A Minibinder Against Interleukin-10, Substitution by Substitution

Our starting design is a minibinder of 77 residues that lays three helices against interleukin-10, an anti-inflammatory cytokine. Every structure and binding outcome here is a computed prediction, with no measurement behind it.

The target sequence: MPTWMLLFCLLCVTSSNLSSALEDNCKTFSTTLPNMLRELRAAFSSVKTYFQTRDKLETKLIDKSLLEELKSYLGCQALSEMIKFYLEEVMPRAEENELDVKEDVGSLGEKLKALRLRLKRCHRFLPCEDNSRVVKQVRNTYKELQEQGVYKAMGDFDIFIGYMEEYLTMHIGK

The starting binder: SEEERRRILQHFKDELRRRFQRFLDDVAAGLDLEEAAEELAAAVENIDEQVREHVPGYAGEFRELIREQAAEALARL

Predicted structure:
């Protein structure tokens, strides 16, 4: 009899807590999160001026509609999709096209990847895989801006870090 | 409002059903049963916590749905 089939059945039984090992993964994450966010901000500081001075548009890509989505019942998938957007679309394009900051963008990407991996260890974060309509709009706006999209998205990354921090601290003690 | 709470509940019901179907599809595709079960358990726990946070009045009903989905999945294995 597979061990996980027994655990599967016990998951169906009431509020009896079988997830204390899962909870331990979330507890150790809460003590490391402030440092990981500090490291992410430090890595961004190396590229901040480069991208923000090249961003010629006043409108924000990362705005209050995203923050409201993050605060809603759709917040988990919104966070997951935004991290994916930066890691899979924005930062690779910035690395490829912006040789002067290629290594610094690579370092920033590695810090964000490390954060995503830690989030995945805690069942409270990032097992969510639905499409967010708000994030789809962010992605579409990014694509419509073509070459300017990279400067806007990277320039707004400190706003995203702030929104992400707000989401994570709200859910960390649960 | 009650309409909003039912819409939120339906969202999590749909997500729960998708995660059980993904588990069954992964096992049928030959993925490791233990890994697939761990992934499902984490997702179910997350969804259950979100139901308790956002629509707590439906927590008992949702737990019954988890049991029904688990029983169906076990029968098809």
């Amino acid at each position: 009899m597979p061990t996980w089939m027994l655990l599967f059945c016990l998951l169906c039984v009431t509020s009896s807590n079988l997830s204390s090992a899962l909870e331990d993964n979330c507890k150790t994450f809460s003590t490391t999160l402030p440092n990981m966010l500090r490291e992410l901000r430090a890595a961004f500081s190396s590229v901040k001026t480069y991208f923000q001075t090249r961003d010629k548009l006043e409108t924000k890509l990362i705005d209050k509609s995203l923050l409201e989505e993050l605060k809603s019942y759709l917040g988990c998938q919104a966070l997951s999709e935004m991290i994916k957007f930066y890691l899979e679309e924005v930062m690779p394009r910035a690395e490829e096209n912006e040789l002067d900051v290629k290594e610094d963008v690579g370092s920033l990407g590695e810090k964000l990847k490390a954060l995503r991996l830690r989030l995945k260890r805690c069942h409270r974060f990032l097992p969510c895989e639905d499409n967010s309509r708000v994030v789809k709009q962010v992605r579409n706006t990014y694509k419509e801006l073509q070459e300017q999209g990279v400067y806007k998205a990277m320039g707004d990354f400190d706003i995203f870090i702030g929104y992400m921090e707000e989401y994570l601290t709200m859910h960390i003690g649960k | 409002s009650e309409e909003e709470r039912r819409r939120i509940l339906q969202h999590f019901k749909d997500e729960l059903r998708r995660r059980f179907q993904r588990f069954l599809d992964d096992v049928a595709a030959g993925l490791d049963l233990e890994e697939a079960a761990e992934e499902l358990a984490a997702a179910v726990e997350n969804i259950d916590e979100q139901v308790r946070e956002h629509v707590p009045g439906y927590a008992g009903e949702f737990r019954e749905l988890i049991r029904e989905q688990a029983a169906e999945a076990l029968a098809r294995l």

On binder helix 1, I8, H11 and F12 gather around the target's Y73, while R18 and R22 form salt bridges with the target's D130 and E129. On helix 2, E45, N46 and E49 meet the target loop carrying H123 and R124, and the binder's H54 joins the group at Y73. Helix 3 rests A70, A73 and L74 against the target's F8. We call the best design so far the template, and each mutant is made from it.

The binder's R7 only grazes the target's Y73. In your view, does R7V make the binder stick better? No, predicted binding gets worse, and the template stands. Valine still just reaches Y73, but the binder moves, and helix 2 loses contacts with the target's W4 and F8. Nothing local explains why.

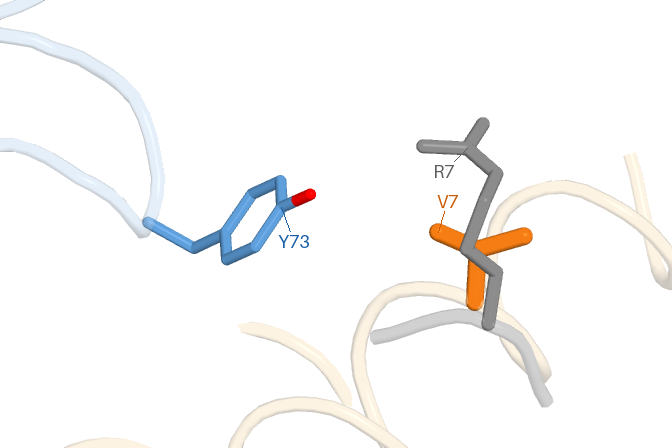
R7V beside the target's Y73, with the old side chain gray, the new one orange and the target's residues blue. Each close-up shows one of several predicted models, with close polar atoms joined by dashes; the text follows the consensus of the predictions, so the two can differ.

The binder's Q50 lightly touches the target's Y73, C76 and C128. Would Q50R tighten or loosen the grip? Tighten it, the prediction says, and this mutant becomes the template. Arginine also brushes the target's Q77. Elsewhere, binder R18 gains a salt bridge to target E129 and binder E53 a hydrogen bond to target H171, though some packing on the target's W4 and C12 goes. A positive charge may suit the neighbourhood of the acidic E129 loop.

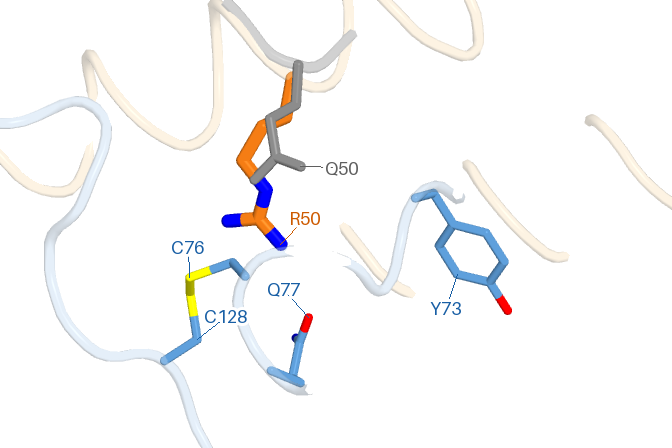
Q50R with the target's Y73, C76, Q77 and C128.

The binder's L74 now lies against the target's W4, L7 and L11. Is L74I likely to hurt the interaction? No, it is predicted to stay about the same, and we keep leucine. Isoleucine holds W4 and L7 but lets go of L11. This greasy patch seems to accept either shape.

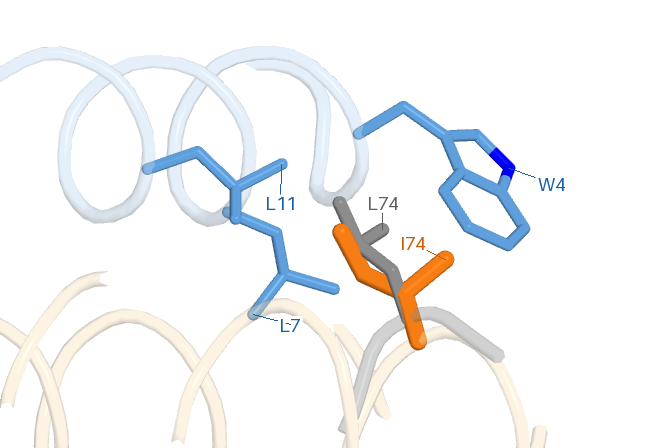
L74I with the target's W4, L7 and L11.

The binder's E45 leans on the target's L22 and H123. How would you characterise the effect of E45V? Unfavourable: modelled binding suffers. Valine keeps both partners, but the binder's nearby E49 stops resting against H123. Perhaps a short, branched side chain supports this stretch of helix less well.

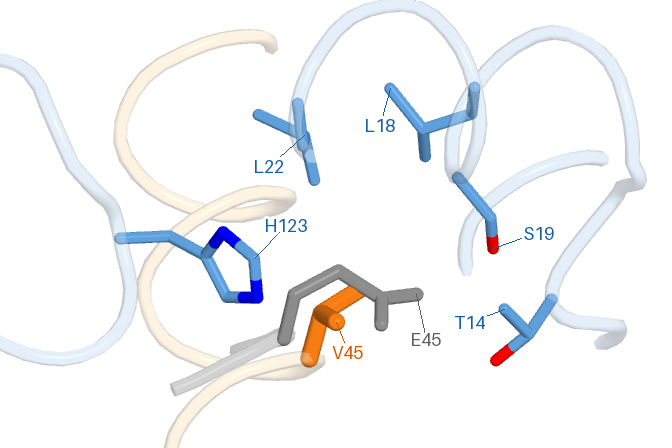
E45V with target residues including S19, L22 and H123.

The binder's I8 sits against the target's Y73. Is the I8V mutant a stronger binder? No, it is expected to bind about as well, and isoleucine stays. Valine still reaches the ring, so the extra carbon appears to matter little.

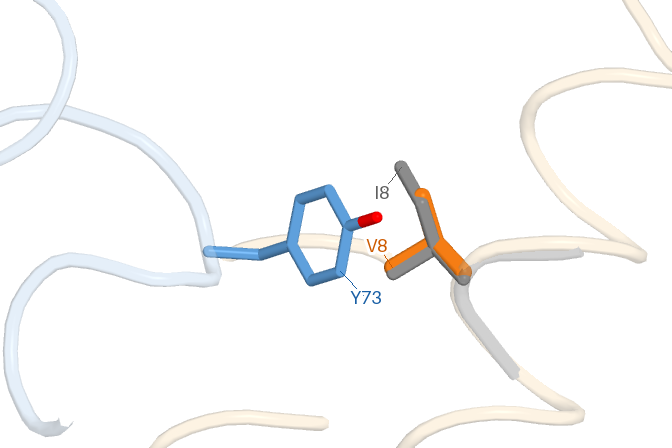
I8V next to the target's Y73.

The binder's E15 skims the target's Q77 and C128. Does E15W improve recognition of the target? No, predicted recognition worsens greatly. Tryptophan presses against the target's C76, C128 and E129, but the binder's H11 loses its hydrogen bond to Q77, and its R19 loses one to the backbone of target P127. The bulky ring probably disturbs more than its new contacts repay.

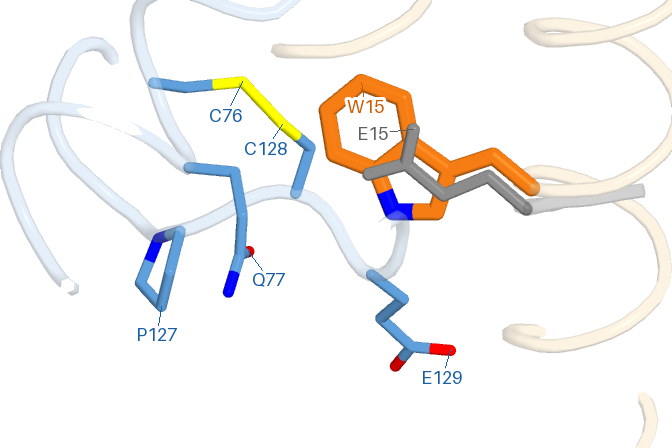
E15W with the target's C76, Q77, P127, C128 and E129.

The binder's H11 rests on the target's Y73 and hydrogen-bonds to its Q77. Does H11F make the binder stick better? Yes, computed binding improves, and H11F joins Q50R in the template. Phenylalanine gives up the hydrogen bond and lies across the target's Y73, L74 and Q77. A nonpolar ring likely suits this tyrosine and leucine surface better than histidine does.

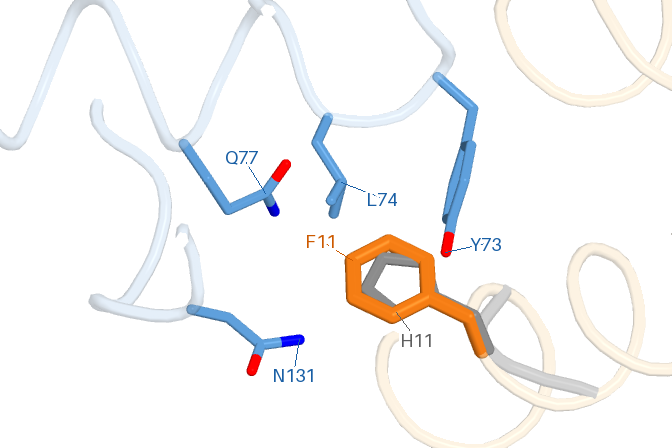
H11F with the target's Y73, L74, Q77 and N131.

The binder's L33 has only a glancing contact with the target's M1. Would L33Y tighten or loosen the grip? Neither, by the prediction, so leucine remains. Tyrosine finds no lasting partner, which may be why it changes so little.

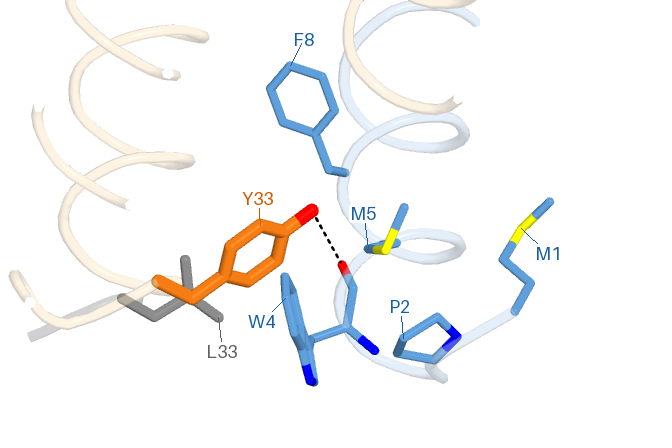
L33Y with the target's M1, P2, W4, M5 and F8.

The binder's E53 now just reaches the target's H171. Would you expect E53F to hurt the interaction? Yes, it is predicted to hurt, and the template is unchanged. The ring settles on the target's M170 and H171, and the binder repositions. Those added contacts do not explain the loss; touching more of the target is no guarantee of improvement.

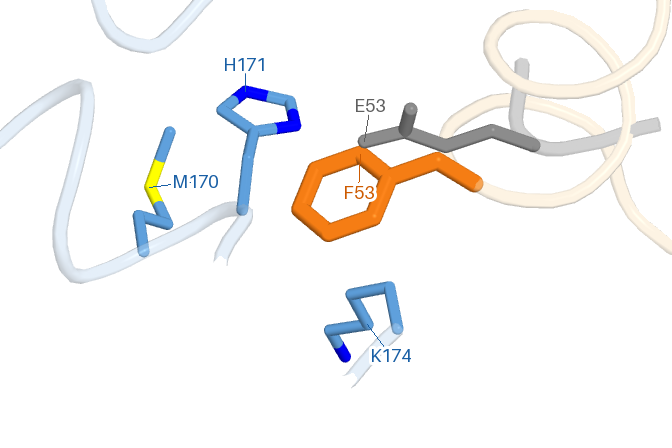
E53F with the target's M170, H171 and K174.

The binder's A73 has no consistent partner in this template. What is the effect of A73V? Neutral: predicted binding is essentially unaltered, and alanine stays. Valine brushes the target's L7. As the binder moves, its L74 gains the target's W4 while its F11 loses the target's Q77, changes that may cancel.

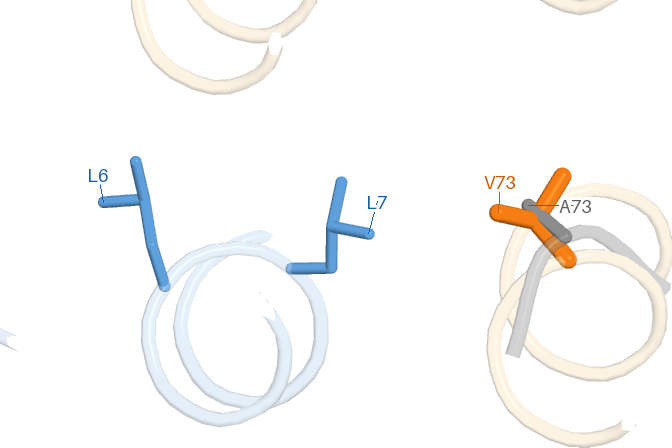
A73V near the target's L6 and L7.

Now take R7D, E15S and R50I together. The binder's R7 holds nothing steadily, its E15 skims the target's Q77 and C128, and its R50 hydrogen-bonds to that Q77. Is this mutant a stronger binder? No, it is predicted to be far weaker. Neither aspartate nor serine engages the target, and isoleucine trades the hydrogen bond for contact with the target's Y73. The binder shifts, and its F11 also leaves Q77. Losing the hold there may matter, but we cannot blame any one substitution.

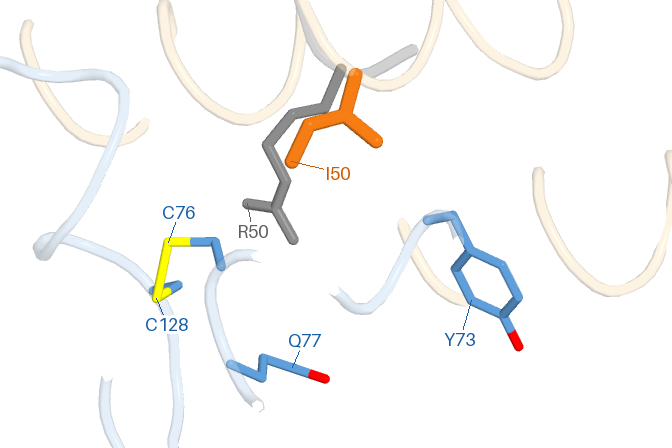
R50I with the target's Y73, C76, Q77 and C128.

We meet I8V again, now with the binder's I8 sharing the target's Y73 with phenylalanine at position 11. Does it improve recognition in this setting? No, modelled recognition is about the same, and it is not carried forward. Valine again keeps the contact, suggesting that either branched side chain serves.

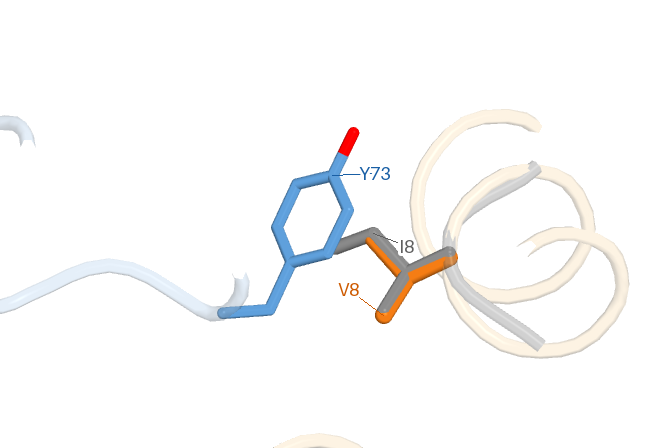
I8V and the target's Y73.

Consider F11I, F12I and E49S. The binder's F11 covers the target's Y73, L74 and Q77, and its F12 also meets Y73; its E49 has a hydrogen bond to target H123 and a salt bridge to target R124. Do these substitutions make the binder stick better? No, they make predicted binding worse. In an altered placement, binder I11 keeps only target L74, binder I12 keeps Y73, and serine loses both polar links. The cost could lie in the missing rings, the released loop, or both.

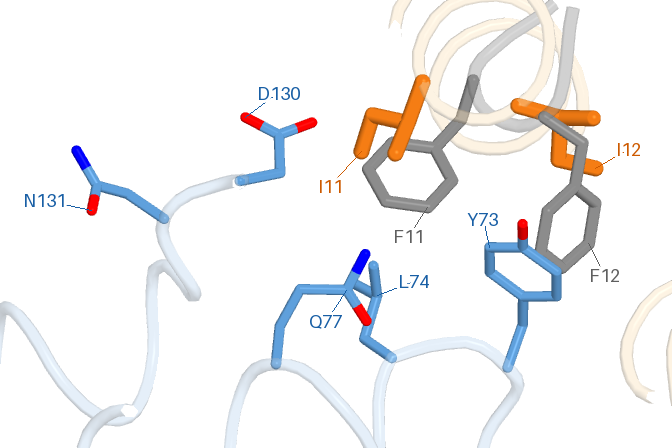
F11I and F12I with target residues including Y73, L74 and Q77.

The binder's H54 nestles against the target's S72 and Y73. Would H54E tighten or loosen the grip? Loosen it, and by a lot, according to the prediction. Glutamate keeps Y73 but loses S72, and the binder resettles with new contacts at the target's T3, W4 and F8. A negative charge is probably a poor replacement for a ring against this loop.

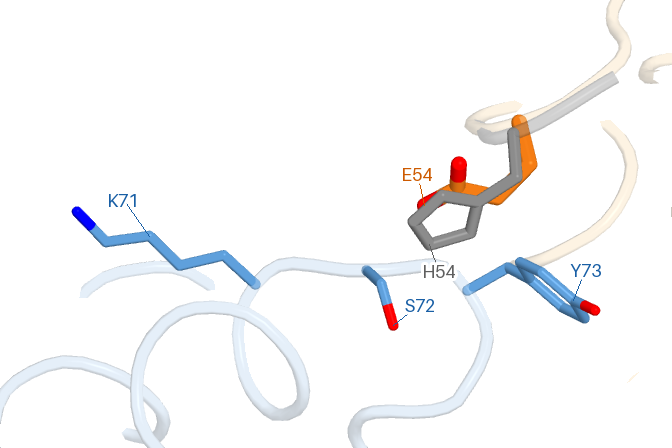
H54E with the target's K71, S72 and Y73.

The binder's R18 forms a salt bridge with the target's E129. Is R18Y likely to hurt? No, the computed interaction stays much the same, and arginine is retained. Tyrosine lies against E129 and hydrogen-bonds to it, which plausibly makes up for the lost charge pair.

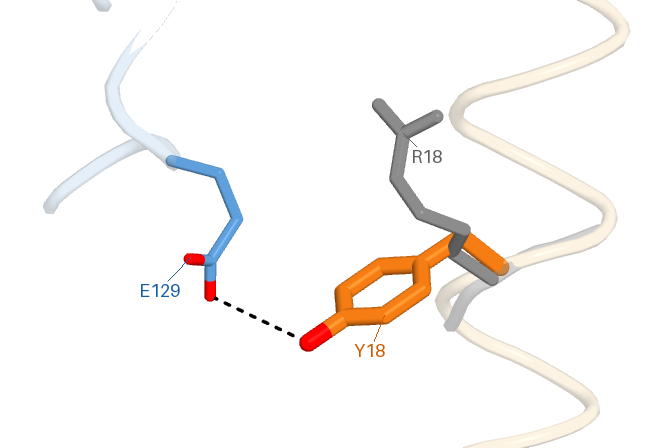
R18Y beside the target's E129.

Next come E34D, E49Y and E53F. The binder's E34 has no regular contact, its E49 holds the target's H123 and R124, and its E53 grazes the target's H171. How would you characterise their joint effect? Favourable: predicted binding improves, and all three enter the template. Aspartate brushes the target's L7. Tyrosine lies against the target's R124 and H171 and hydrogen-bonds to the latter, while phenylalanine covers the target's M170, H171 and K174. The binder reseats, gaining contacts with the target's W4, F8 and L126, as its F11 and R50 release the target's Q77.

Recall that E53F alone does worse on the same template, so its effect depends on its company. The two rings, a helical turn apart, may cooperate around the target's H171, although no mutant separates the contributions of E49Y and E34D.

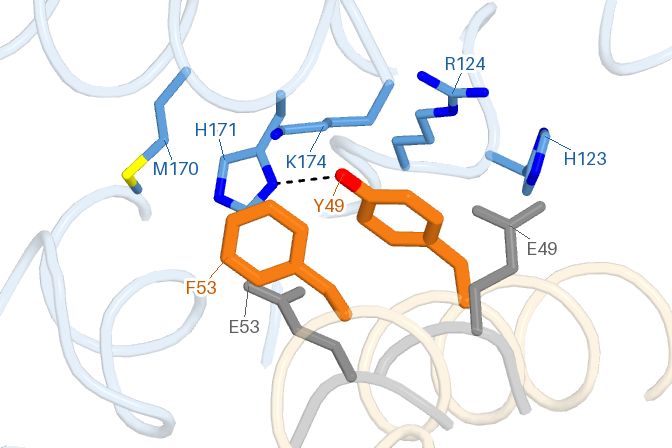
E49Y and E53F with the target's H123, R124, M170, H171 and K174.

Suppose we make I8A, F12L and F53S. The binder's I8 and F12 both touch the target's Y73, and its F53 covers the target's M170, H171 and K174. Is this a stronger binder? No, it is modelled as a weaker one. The binder moves; alanine still meets Y73, but leucine has no stable partner and serine scarcely reaches H171. Lost aromatic packing is a reasonable explanation, though the substitutions are not tested separately.

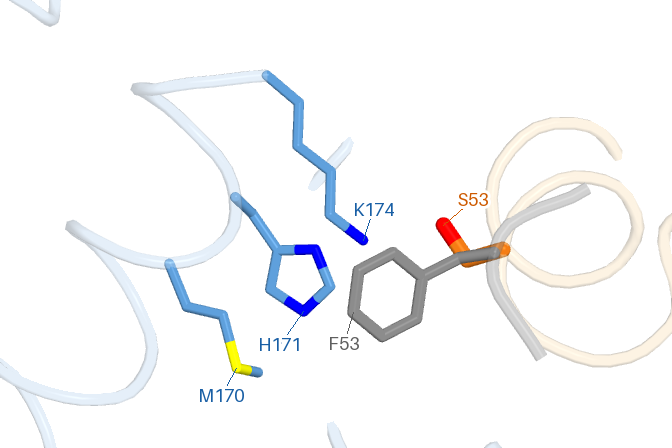
F53S with the target's M170, H171 and K174.

Take I8W, E15N and I66H. The binder's I8 rests on target Y73, its E15 skims target Q77 and C128, and its I66 lies on target C12. Does this combination improve recognition? No, predicted recognition worsens sharply. Tryptophan stays on Y73, asparagine grazes the target's D130, and histidine meets the target's V13 instead of C12. The binder slides, and its L33 and L40 lose the target's W4 and F8. Added bulk, a lost glutamate or polarity at a greasy patch could each contribute.

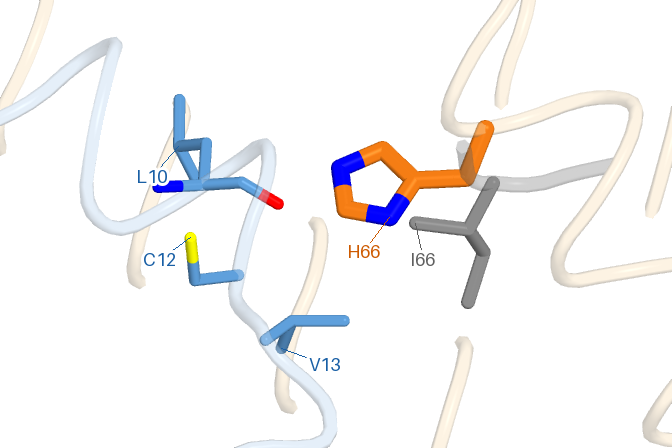
I66H with the target's L10, C12 and V13.

The best design overall therefore carries H11F, E34D, E49Y, Q50R and E53F. It is predicted to bind far better than the start, and its interface is modelled with confidence.

Its sequence: SEEERRRILQFFKDELRRRFQRFLDDVAAGLDLDEAAEELAAAVENIDYRVRFHVPGYAGEFRELIREQAAEALARL

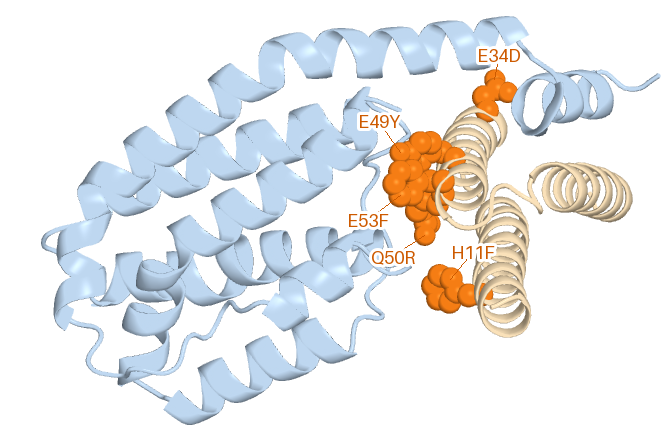
The whole final complex, with the target pale blue, the binder pale orange and the side chains that differ from the start as orange spheres.

So what does this target want from a binder? Around its Y73 and L74, the predictions favour a cluster of rings: phenylalanine at binder position 11, supported by F12 and H54, with isoleucine or valine at 8. Near the target's C76 they favour arginine at binder position 50. Around the target's H171 they favour tyrosine at 49 with phenylalanine at 53, a pairing seen only alongside D34. The binder's E45, N46 and R22 supply polar side chains to the target loop from H123 to E129, while nonpolar binder residues, including F20, F23, L33, L40, I66, A70 and L74, cover the target's W4, F8 and C12.

The predictions disfavour glutamate at binder position 54, tryptophan at 15, valine at 7 or 45, and phenylalanine at 53 without its companions. They also go against the combinations that strip rings from the interface. Every mutant that replaces the binder's E15 fares far worse, though only tryptophan is tested alone, so even a residue that hardly touches the target deserves care.